# Shaping a nanobody against a ketosteroid isomerase-like protein

The starting design is a nanobody (VHH) that the model cannot place with confidence on its target, a ketosteroid isomerase-like protein from Actinomycetes. All structures and binding effects here are computed, and none is an experimental result.

Target sequence: MDAPTAIRKICDAWIAGDNSRIAELFAEDGIFVDPLHERTLTGPADILTTNQPGVDALTEVTIELHHLLGTGDLALAEGRMSAKIVANGALMDFEFAMVAETRDGLISRLTEYFDTAPLH

Starting nanobody: QVQLQESGGGLVQAGGSLRLSCAASGRYFGSYIMGWFRQAPGKEREFVAAISPAGSRTKYVDSVKGRFTISRDNSKNTVYLEMNSLKPEDTAVYYCGAFLYNVTNVEDEDYVVYWGQGTQVTVSS

Modelled complex:
């Protein structure tokens, strides 16, 4: 699995609401970086437990990739995500960027950037 | 699941101070953005303050800026609101809330996924 394919599989897993499909893409030492929340998750086990609330909270997820660039072990994407919050039906709709690095066919680093100001 | 419980409310004279606490039970407290909202009688609930998971970044509604301080202690699974120079206009039920870590607007209560029960703050003139 090369890095552009990894990005597409990450998007498909979010659309399906399936966090185990996200976790399976990562190497045991692979990192999932979320700068907005000041978090780094390490490995599939950490993703399975710590990322699950974010996946469970959303339904009707759609993702459009506007750009997907890169080859081999490095790729970058820009896109737009729309979703509904399960608890109250509120709509989320934002632009994002992500950068994927792969090693030996698994994700070694995935960084996600959302199109919102963080706190401050 | 996260359960939140506020404490520290009460009756205070204008110009006084109170410290609210919000104790969290459950896993991964340090992964949530935490916030305070308040609801005055007959009004809609409004944003007061929010704090990032690591505690390094904060946001306040303009009316409390410089008077209120939000903080957190992740080793105790607790978020605080230190309220100084209290005014009668600060009278409200104060609610602690947890946001999804992937939220885009902390001022919008629709992004809050867990709420506390609230604690009453009454500021007399």
């Amino acid at each position: 699995m090369d890095a552009p394919t990894a990005i597409r599989k990450i998007c498909d897993a979010w659309i399906a609401g399936d966090n185990s499909r996200i976790a399976e893409l990562f190497a045991e030492d692979g990192i999932f970086v979320d700068p907005l929340h000041e978090r780094t998750l390490t490995g599939p086990a950490d993703i399975l437990t710590t990322n699950q609330p974010g996946v469970d909270a959303l339904t009707e997820v759609t993702i459009e990739l506007h750009h997907l660039l890169g080859t081999g072990d490095l790729a970058l994407a820009e896109g737009r995500m729309s979703a509904k919050i399960v608890a109250n039906g509120a709509l989320m709709d934002f632009e994002f960027a992500m950068v994927a690095e792969t090693r030996d066919g698994l994700i070694s680093r995935l960084t996600e950037y959302f199109d919102t100001a963080p706190l401050h | 699941q996260v359960q939140l419980q506020e404490s520290g409310g009460g009756l205070v004279q204008a110009g006084g101070s109170l410290r609210l606490s919000c104790a969290a039970s459950g896993r991964y407290f340090g992964s949530y953005i935490m916030g305070w909202f308040r609801q005055a009688p007959g009004k809609e609930r409004e944003f007061v303050a929010a704090i990032s998971p690591a505690g390094s970044r904060t946001k306040y509604v303009d009316s409390v800026k410089g008077r209120f301080t939000i903080s957190r202690d992740n080793s105790k699974n607790t978020v605080y609101l230190e309220m100084n120079s209290l005014k009668p206009e600060d009278t409200a039920v104060y609610y602690c809330g947890a946001f999804l870590y992937n939220v885009t607007n902390v001022e919008d209560e629709d992004y809050v996924v867990y709420w506390g029960q609230g604690t009453q703050v009454t500021v007399s003139s």

Residues are numbered sequentially along each chain, without an antibody scheme. Every substitution is in the binder, whose antigen-binding loops are CDR1, CDR2 and CDR3.

## Round 1: N102→F

What does an aromatic ring do in place of this CDR3 asparagine?

Prediction: It is expected to help, and the design becomes the running best. The previously unsettled binder now rests F102 against target G54, L58, M92 and F114, with a backbone hydrogen bond to target T116. This largely nonpolar patch probably suits a ring better than an amide.

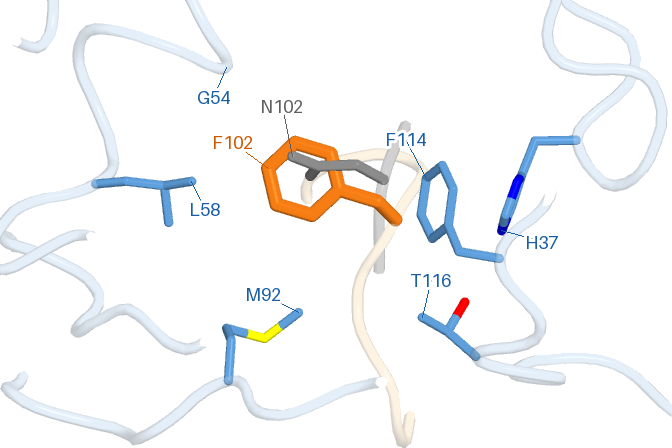
N102→F, with the old side chain gray, the new one orange, and target residues including L58, M92 and F114 blue. Here and below, any dashes link polar atoms that lie close in one sampled model; only those that persist from model to model count as bonds in the text.

## Round 2: I33→F

How does phenylalanine compare with isoleucine in CDR1?

Prediction: Predicted affinity stays about level, so I33 remains. Isoleucine touches target P118, while the ring also reaches target L36, H37 and L119. Losses elsewhere, including binder F102's backbone hydrogen bond, may offset the wider contact.

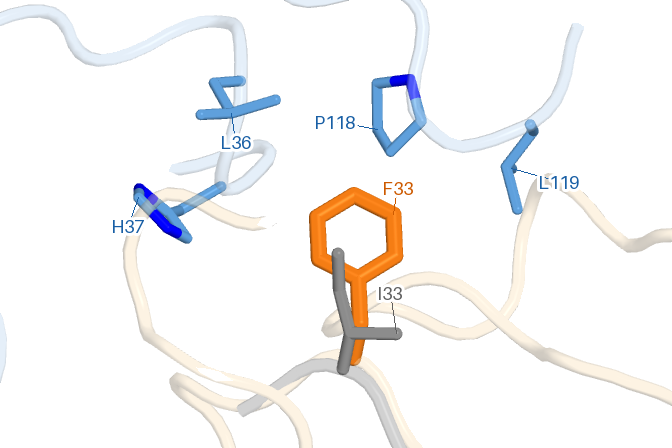
I33→F beside target L36, H37, P118 and L119.

## Round 3: Y28→H

What follows when this CDR1 tyrosine becomes histidine?

Prediction: The two perform about equally in silico, and Y28 stays. Tyrosine lies against target T49, T50 and P53 and hydrogen-bonds to the T49 backbone. Histidine meets target L41, D46 and T50 and bonds to D46, apparently an even trade.

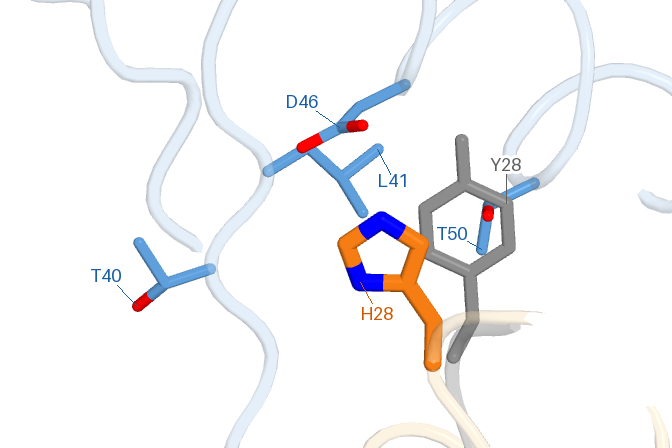
Y28→H near target L41, D46 and T50, with the old binder overlaid on the new pose.

## Round 4: S52→L + P53→L

How do two adjacent leucines fare in CDR2?

Prediction: Predicted affinity rises sharply, and both join the running best. Binder S52 only grazed target L119, and binder P53 had no stable partner. Now L52 meets target L36 and H37, while L53 meets target H37 and R39. The longer nonpolar side chains plausibly fill space around that histidine, though this round cannot divide the credit.

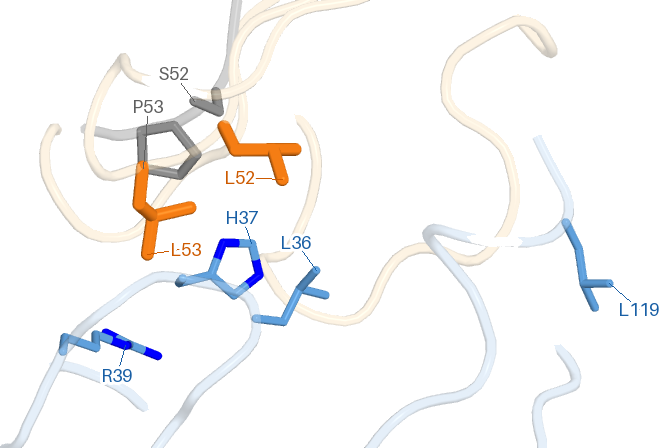
S52→L + P53→L with target L36, H37, R39 and L119.

## Round 5: L53→Y

What if the second of those leucines becomes tyrosine?

Prediction: This is predicted to weaken binding greatly, so L53 stays. Tyrosine leaves target H37 and R39 to lean on target E38 and hydrogen-bond to its backbone. Binder I33 and L52 also lose contacts, suggesting that the bulkier ring disturbs the local fit.

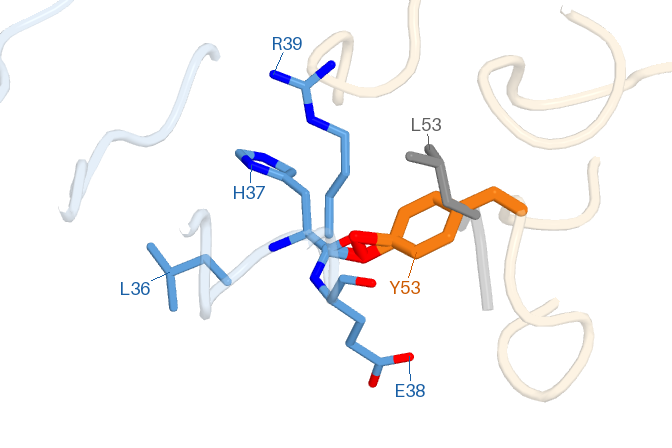
L53→Y alongside target H37, E38 and R39.

## Round 6: S31→G

What comes of removing this small CDR1 side chain?

Prediction: The design is far less likely to bind, by the model, and S31 is retained. Serine only brushes target R39, T49, T50 and P53, and glycine brushes just R39. Such faint contacts do not explain the drop; added loop flexibility might.

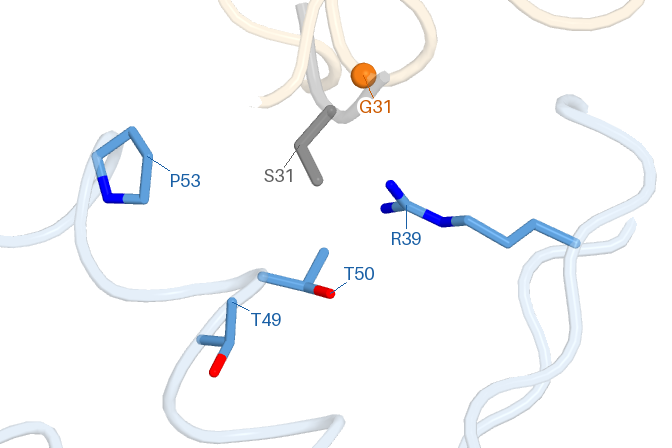
S31→G near target R39, T49, T50 and P53.

## Round 7: F102→P

How does proline's ring compare with phenylalanine's in CDR3?

Prediction: Proline underperforms badly in silico and is dropped. In the running best, F102 contacts target L58, M92, F94 and F114, of which proline keeps only F114. It is probably too compact to span the patch, and it also constrains the backbone.

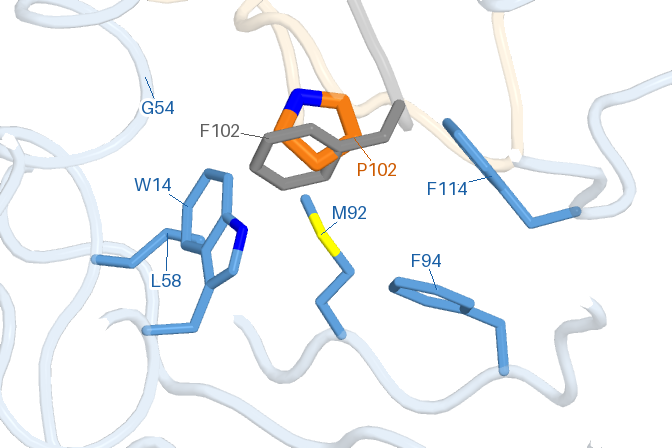
F102→P facing target L58, M92, F94 and F114.

## Round 8: Y28→E

What does a negative charge do at this CDR1 position?

Prediction: It is expected to hurt, so Y28 remains. Tyrosine rests on target T49, Q52 and P53, whereas glutamate merely skims target T49, T50 and P53. Since histidine was tolerated earlier, a flat ring may be what this surface prefers.

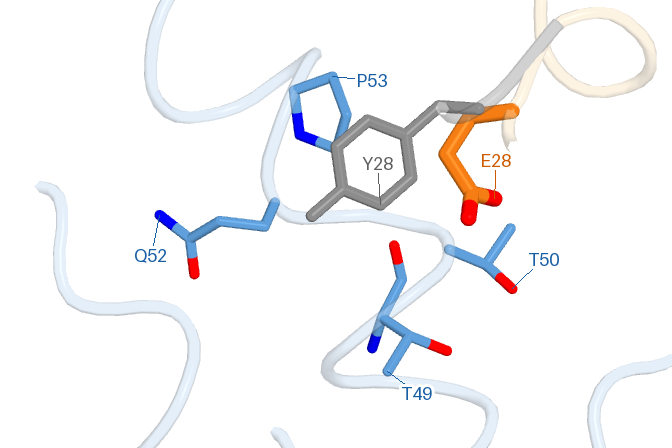
Y28→E beside target T49, T50, Q52 and P53.

## Round 9: R57→Y + N105→S

How does a CDR2 tyrosine fare together with a CDR3 serine?

Prediction: Predicted affinity falls, and neither is kept. R57 lightly touches target L36 and E38, while tyrosine settles on target L119. N105 has no lasting contact, and serine only grazes target P118. These contacts neither explain the loss nor single out one substitution.

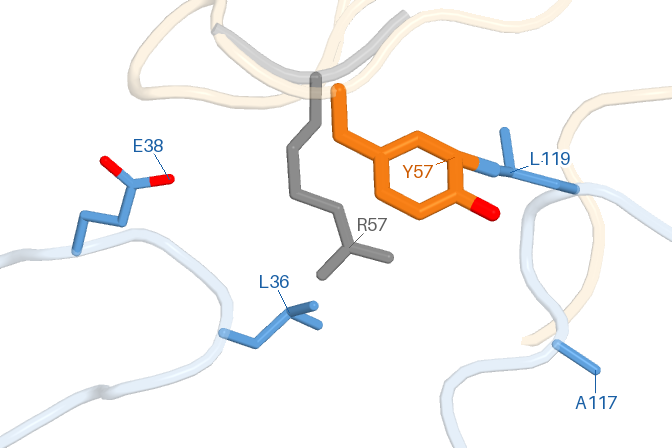
R57→Y among target L36, E38, A117 and L119.

## Round 10: I33→P

What happens when proline replaces this CDR1 isoleucine?

Prediction: Binding is predicted to weaken greatly, and I33 stays. Isoleucine now sits against target H37, but proline finds no steady partner and the binder shifts position. As phenylalanine was tolerated, proline's shorter reach or restricted backbone may be responsible.

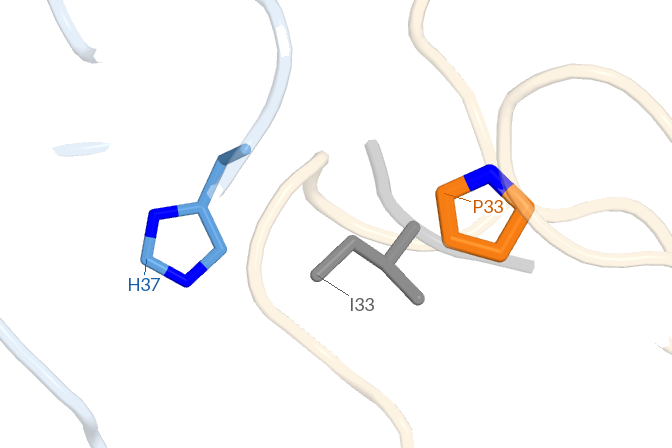
I33→P with target H37.

## Round 11: Y32→N

How does a small amide compare with this CDR1 tyrosine?

Prediction: It underperforms by a wide margin in silico and is set aside. Y32 lies against target P53, while asparagine holds no stable contact. Binder I33 and L52 also lose target H37. Aromatic faces pair well with proline rings, an interaction the amide presumably cannot replace.

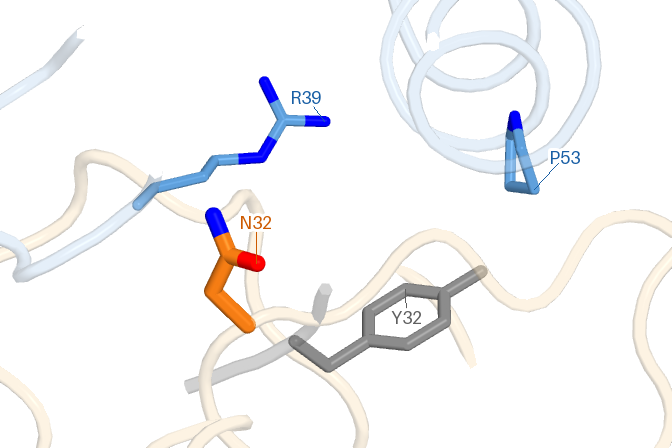
Y32→N near target R39 and P53.

## Round 12: L53→P + D110→N

What results from restoring the CDR2 proline while neutralizing a CDR3 aspartate?

Prediction: The pair is expected to hurt substantially, leaving the running best unchanged. Proline gives up leucine's contacts with target H37 and R39. N110 keeps the backbone hydrogen bond to target N88 but loses target A90. Either substitution could contribute.

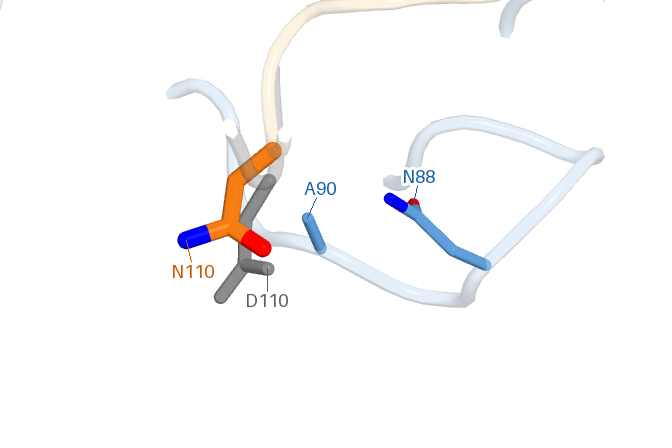
D110→N beside target N88 and A90.

## Round 13: F102→N

What does the original CDR3 asparagine do now that CDR2 has changed?

Prediction: Predicted affinity falls steeply, so F102 is kept. Asparagine scarcely reaches target L58, M92, F94 and F114, all of which the ring presses against. The CDR2 leucines apparently cannot make up for this lost hydrophobic contact.

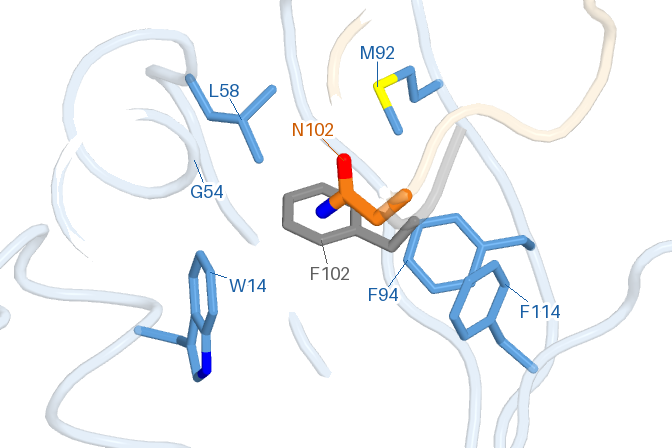
F102→N facing target L58, M92, F94 and F114.

## Round 14: F102→G

How does glycine fare at the same position?

Prediction: By the model, this design is much less likely to bind, and it is discarded. With the ring that covered target L58, M92, F94 and F114 gone, the binder cannot be placed reliably. That supports reading F102 as an anchor.

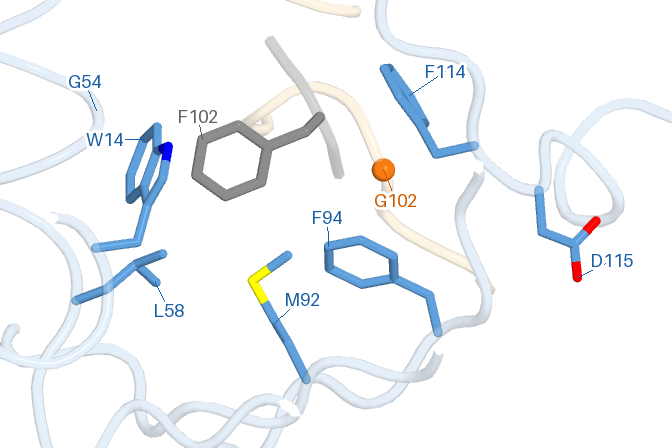
F102→G with target W14, L58, M92, F94 and F114.

## Round 15: L53→S

What is the effect of serine in place of this CDR2 leucine?

Prediction: Serine is predicted to weaken binding severely, so L53 stays. Leucine's contacts with target H37 and R39 vanish, and serine makes no steady ones of its own. Alongside the tyrosine and proline results, this suggests a need for a medium-sized, nonpolar side chain.

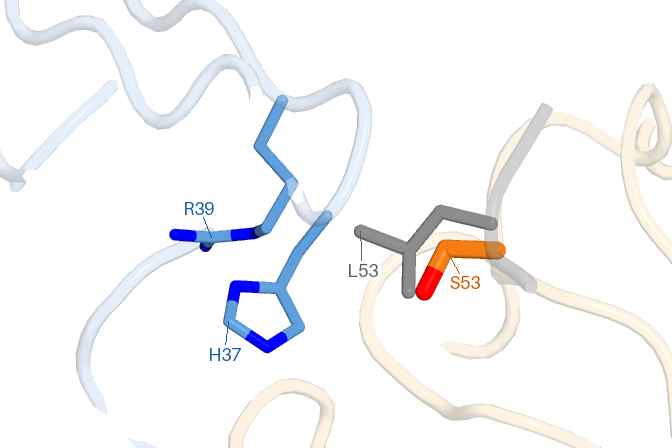
L53→S beside target H37 and R39.

## Round 16: Y32→S

What if this CDR1 residue keeps a hydroxyl but has no ring?

Prediction: The variant heavily underperforms in silico, and Y32 remains. Serine loses tyrosine's contact with target P53, and the binder moves on the target. As with asparagine, the missing aromatic surface is the likely cause.

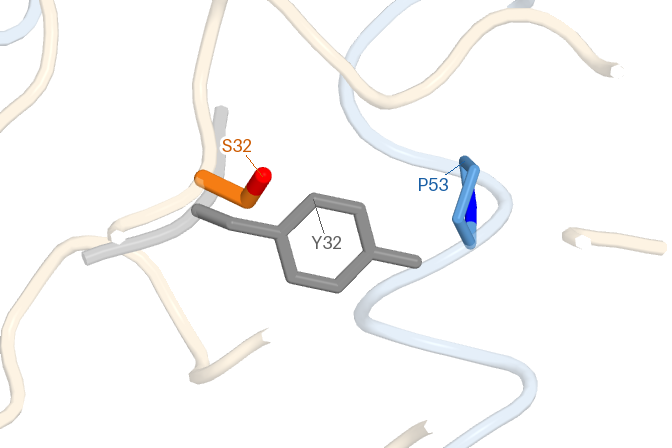
Y32→S with target P53.

## Round 17: Y101→R

How does a positive charge fare in place of this CDR3 tyrosine?

Prediction: Arginine is predicted to strengthen binding and enters the running best. It preserves tyrosine's packing and backbone hydrogen bond with target H37, and the hydrogen bond to target N51. It trades target F114 for F32 and adds a salt bridge to target E112, while binder R57 gains one to target E38. These charge pairs plausibly outweigh repulsion from nearby target R39.

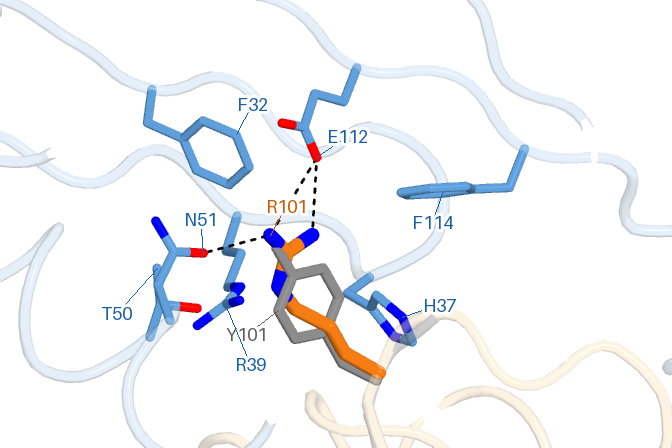
Y101→R among target F32, H37, R39, N51 and E112.

## Round 18: Y32→D + S56→G

What do a CDR1 aspartate and a CDR2 glycine do together?

Prediction: Predicted affinity falls a long way, and neither is adopted. Aspartate loses tyrosine's contact with target P53 and only grazes target R39, while glycine removes serine's hydrogen bond to target E38. The result fits earlier losses of the Y32 ring, but the two effects cannot be separated.

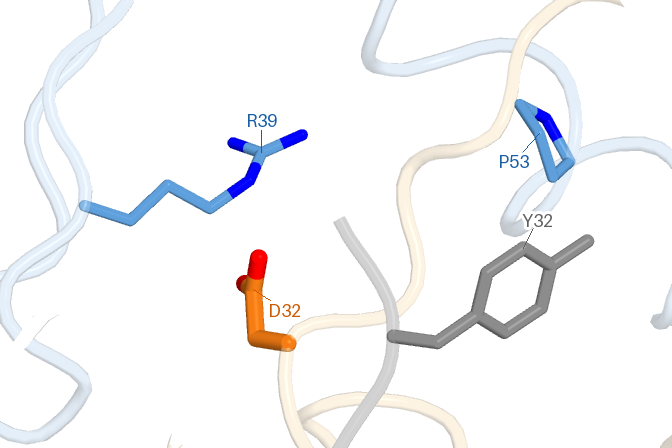
Y32→D near target R39 and P53.

## What this target wants from a binder

The best design carries S52→L + P53→L + Y101→R + N102→F. It far outperforms the start in silico and has a confidently modelled interface.

Final sequence: QVQLQESGGGLVQAGGSLRLSCAASGRYFGSYIMGWFRQAPGKEREFVAAILLAGSRTKYVDSVKGRFTISRDNSKNTVYLEMNSLKPEDTAVYYCGAFLRFVTNVEDEDYVVYWGQGTQVTVSS

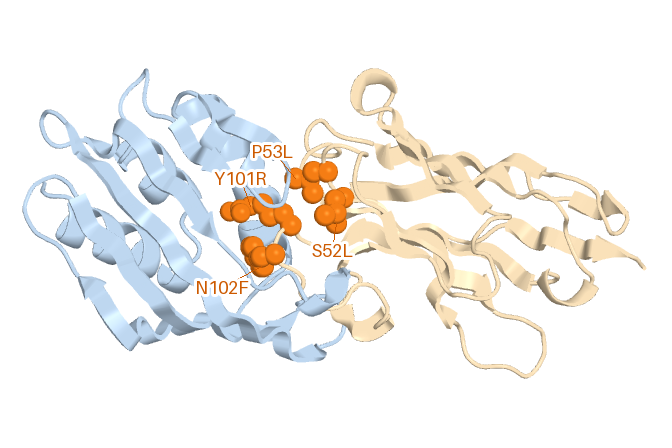
The whole final complex, with the target pale blue, the binder pale orange, and side chains that differ from the start as orange spheres.

In CDR3, the predictions favor a large hydrophobic ring at 102, seated among target W14, L58, M92, F94 and F114. Beside it, they prefer arginine at 101, which reaches target E112 while holding H37 and N51. In CDR2, they favor leucines at 52 and 53 around target H37, although only 53 is tested alone.

In CDR1, the model prefers tyrosine at 32 against target P53, and serine over glycine at 31. On an early design, it accepts tyrosine or histidine at 28 and isoleucine or phenylalanine at 33.

The predictions argue against small or polar replacements at binder positions 32, 53 and 102, proline at 33 and glutamate at 28. Extra bulk is no sure gain either: tyrosine at 53 adds a hydrogen bond, yet the model strongly favors leucine and its packing against target H37 and R39.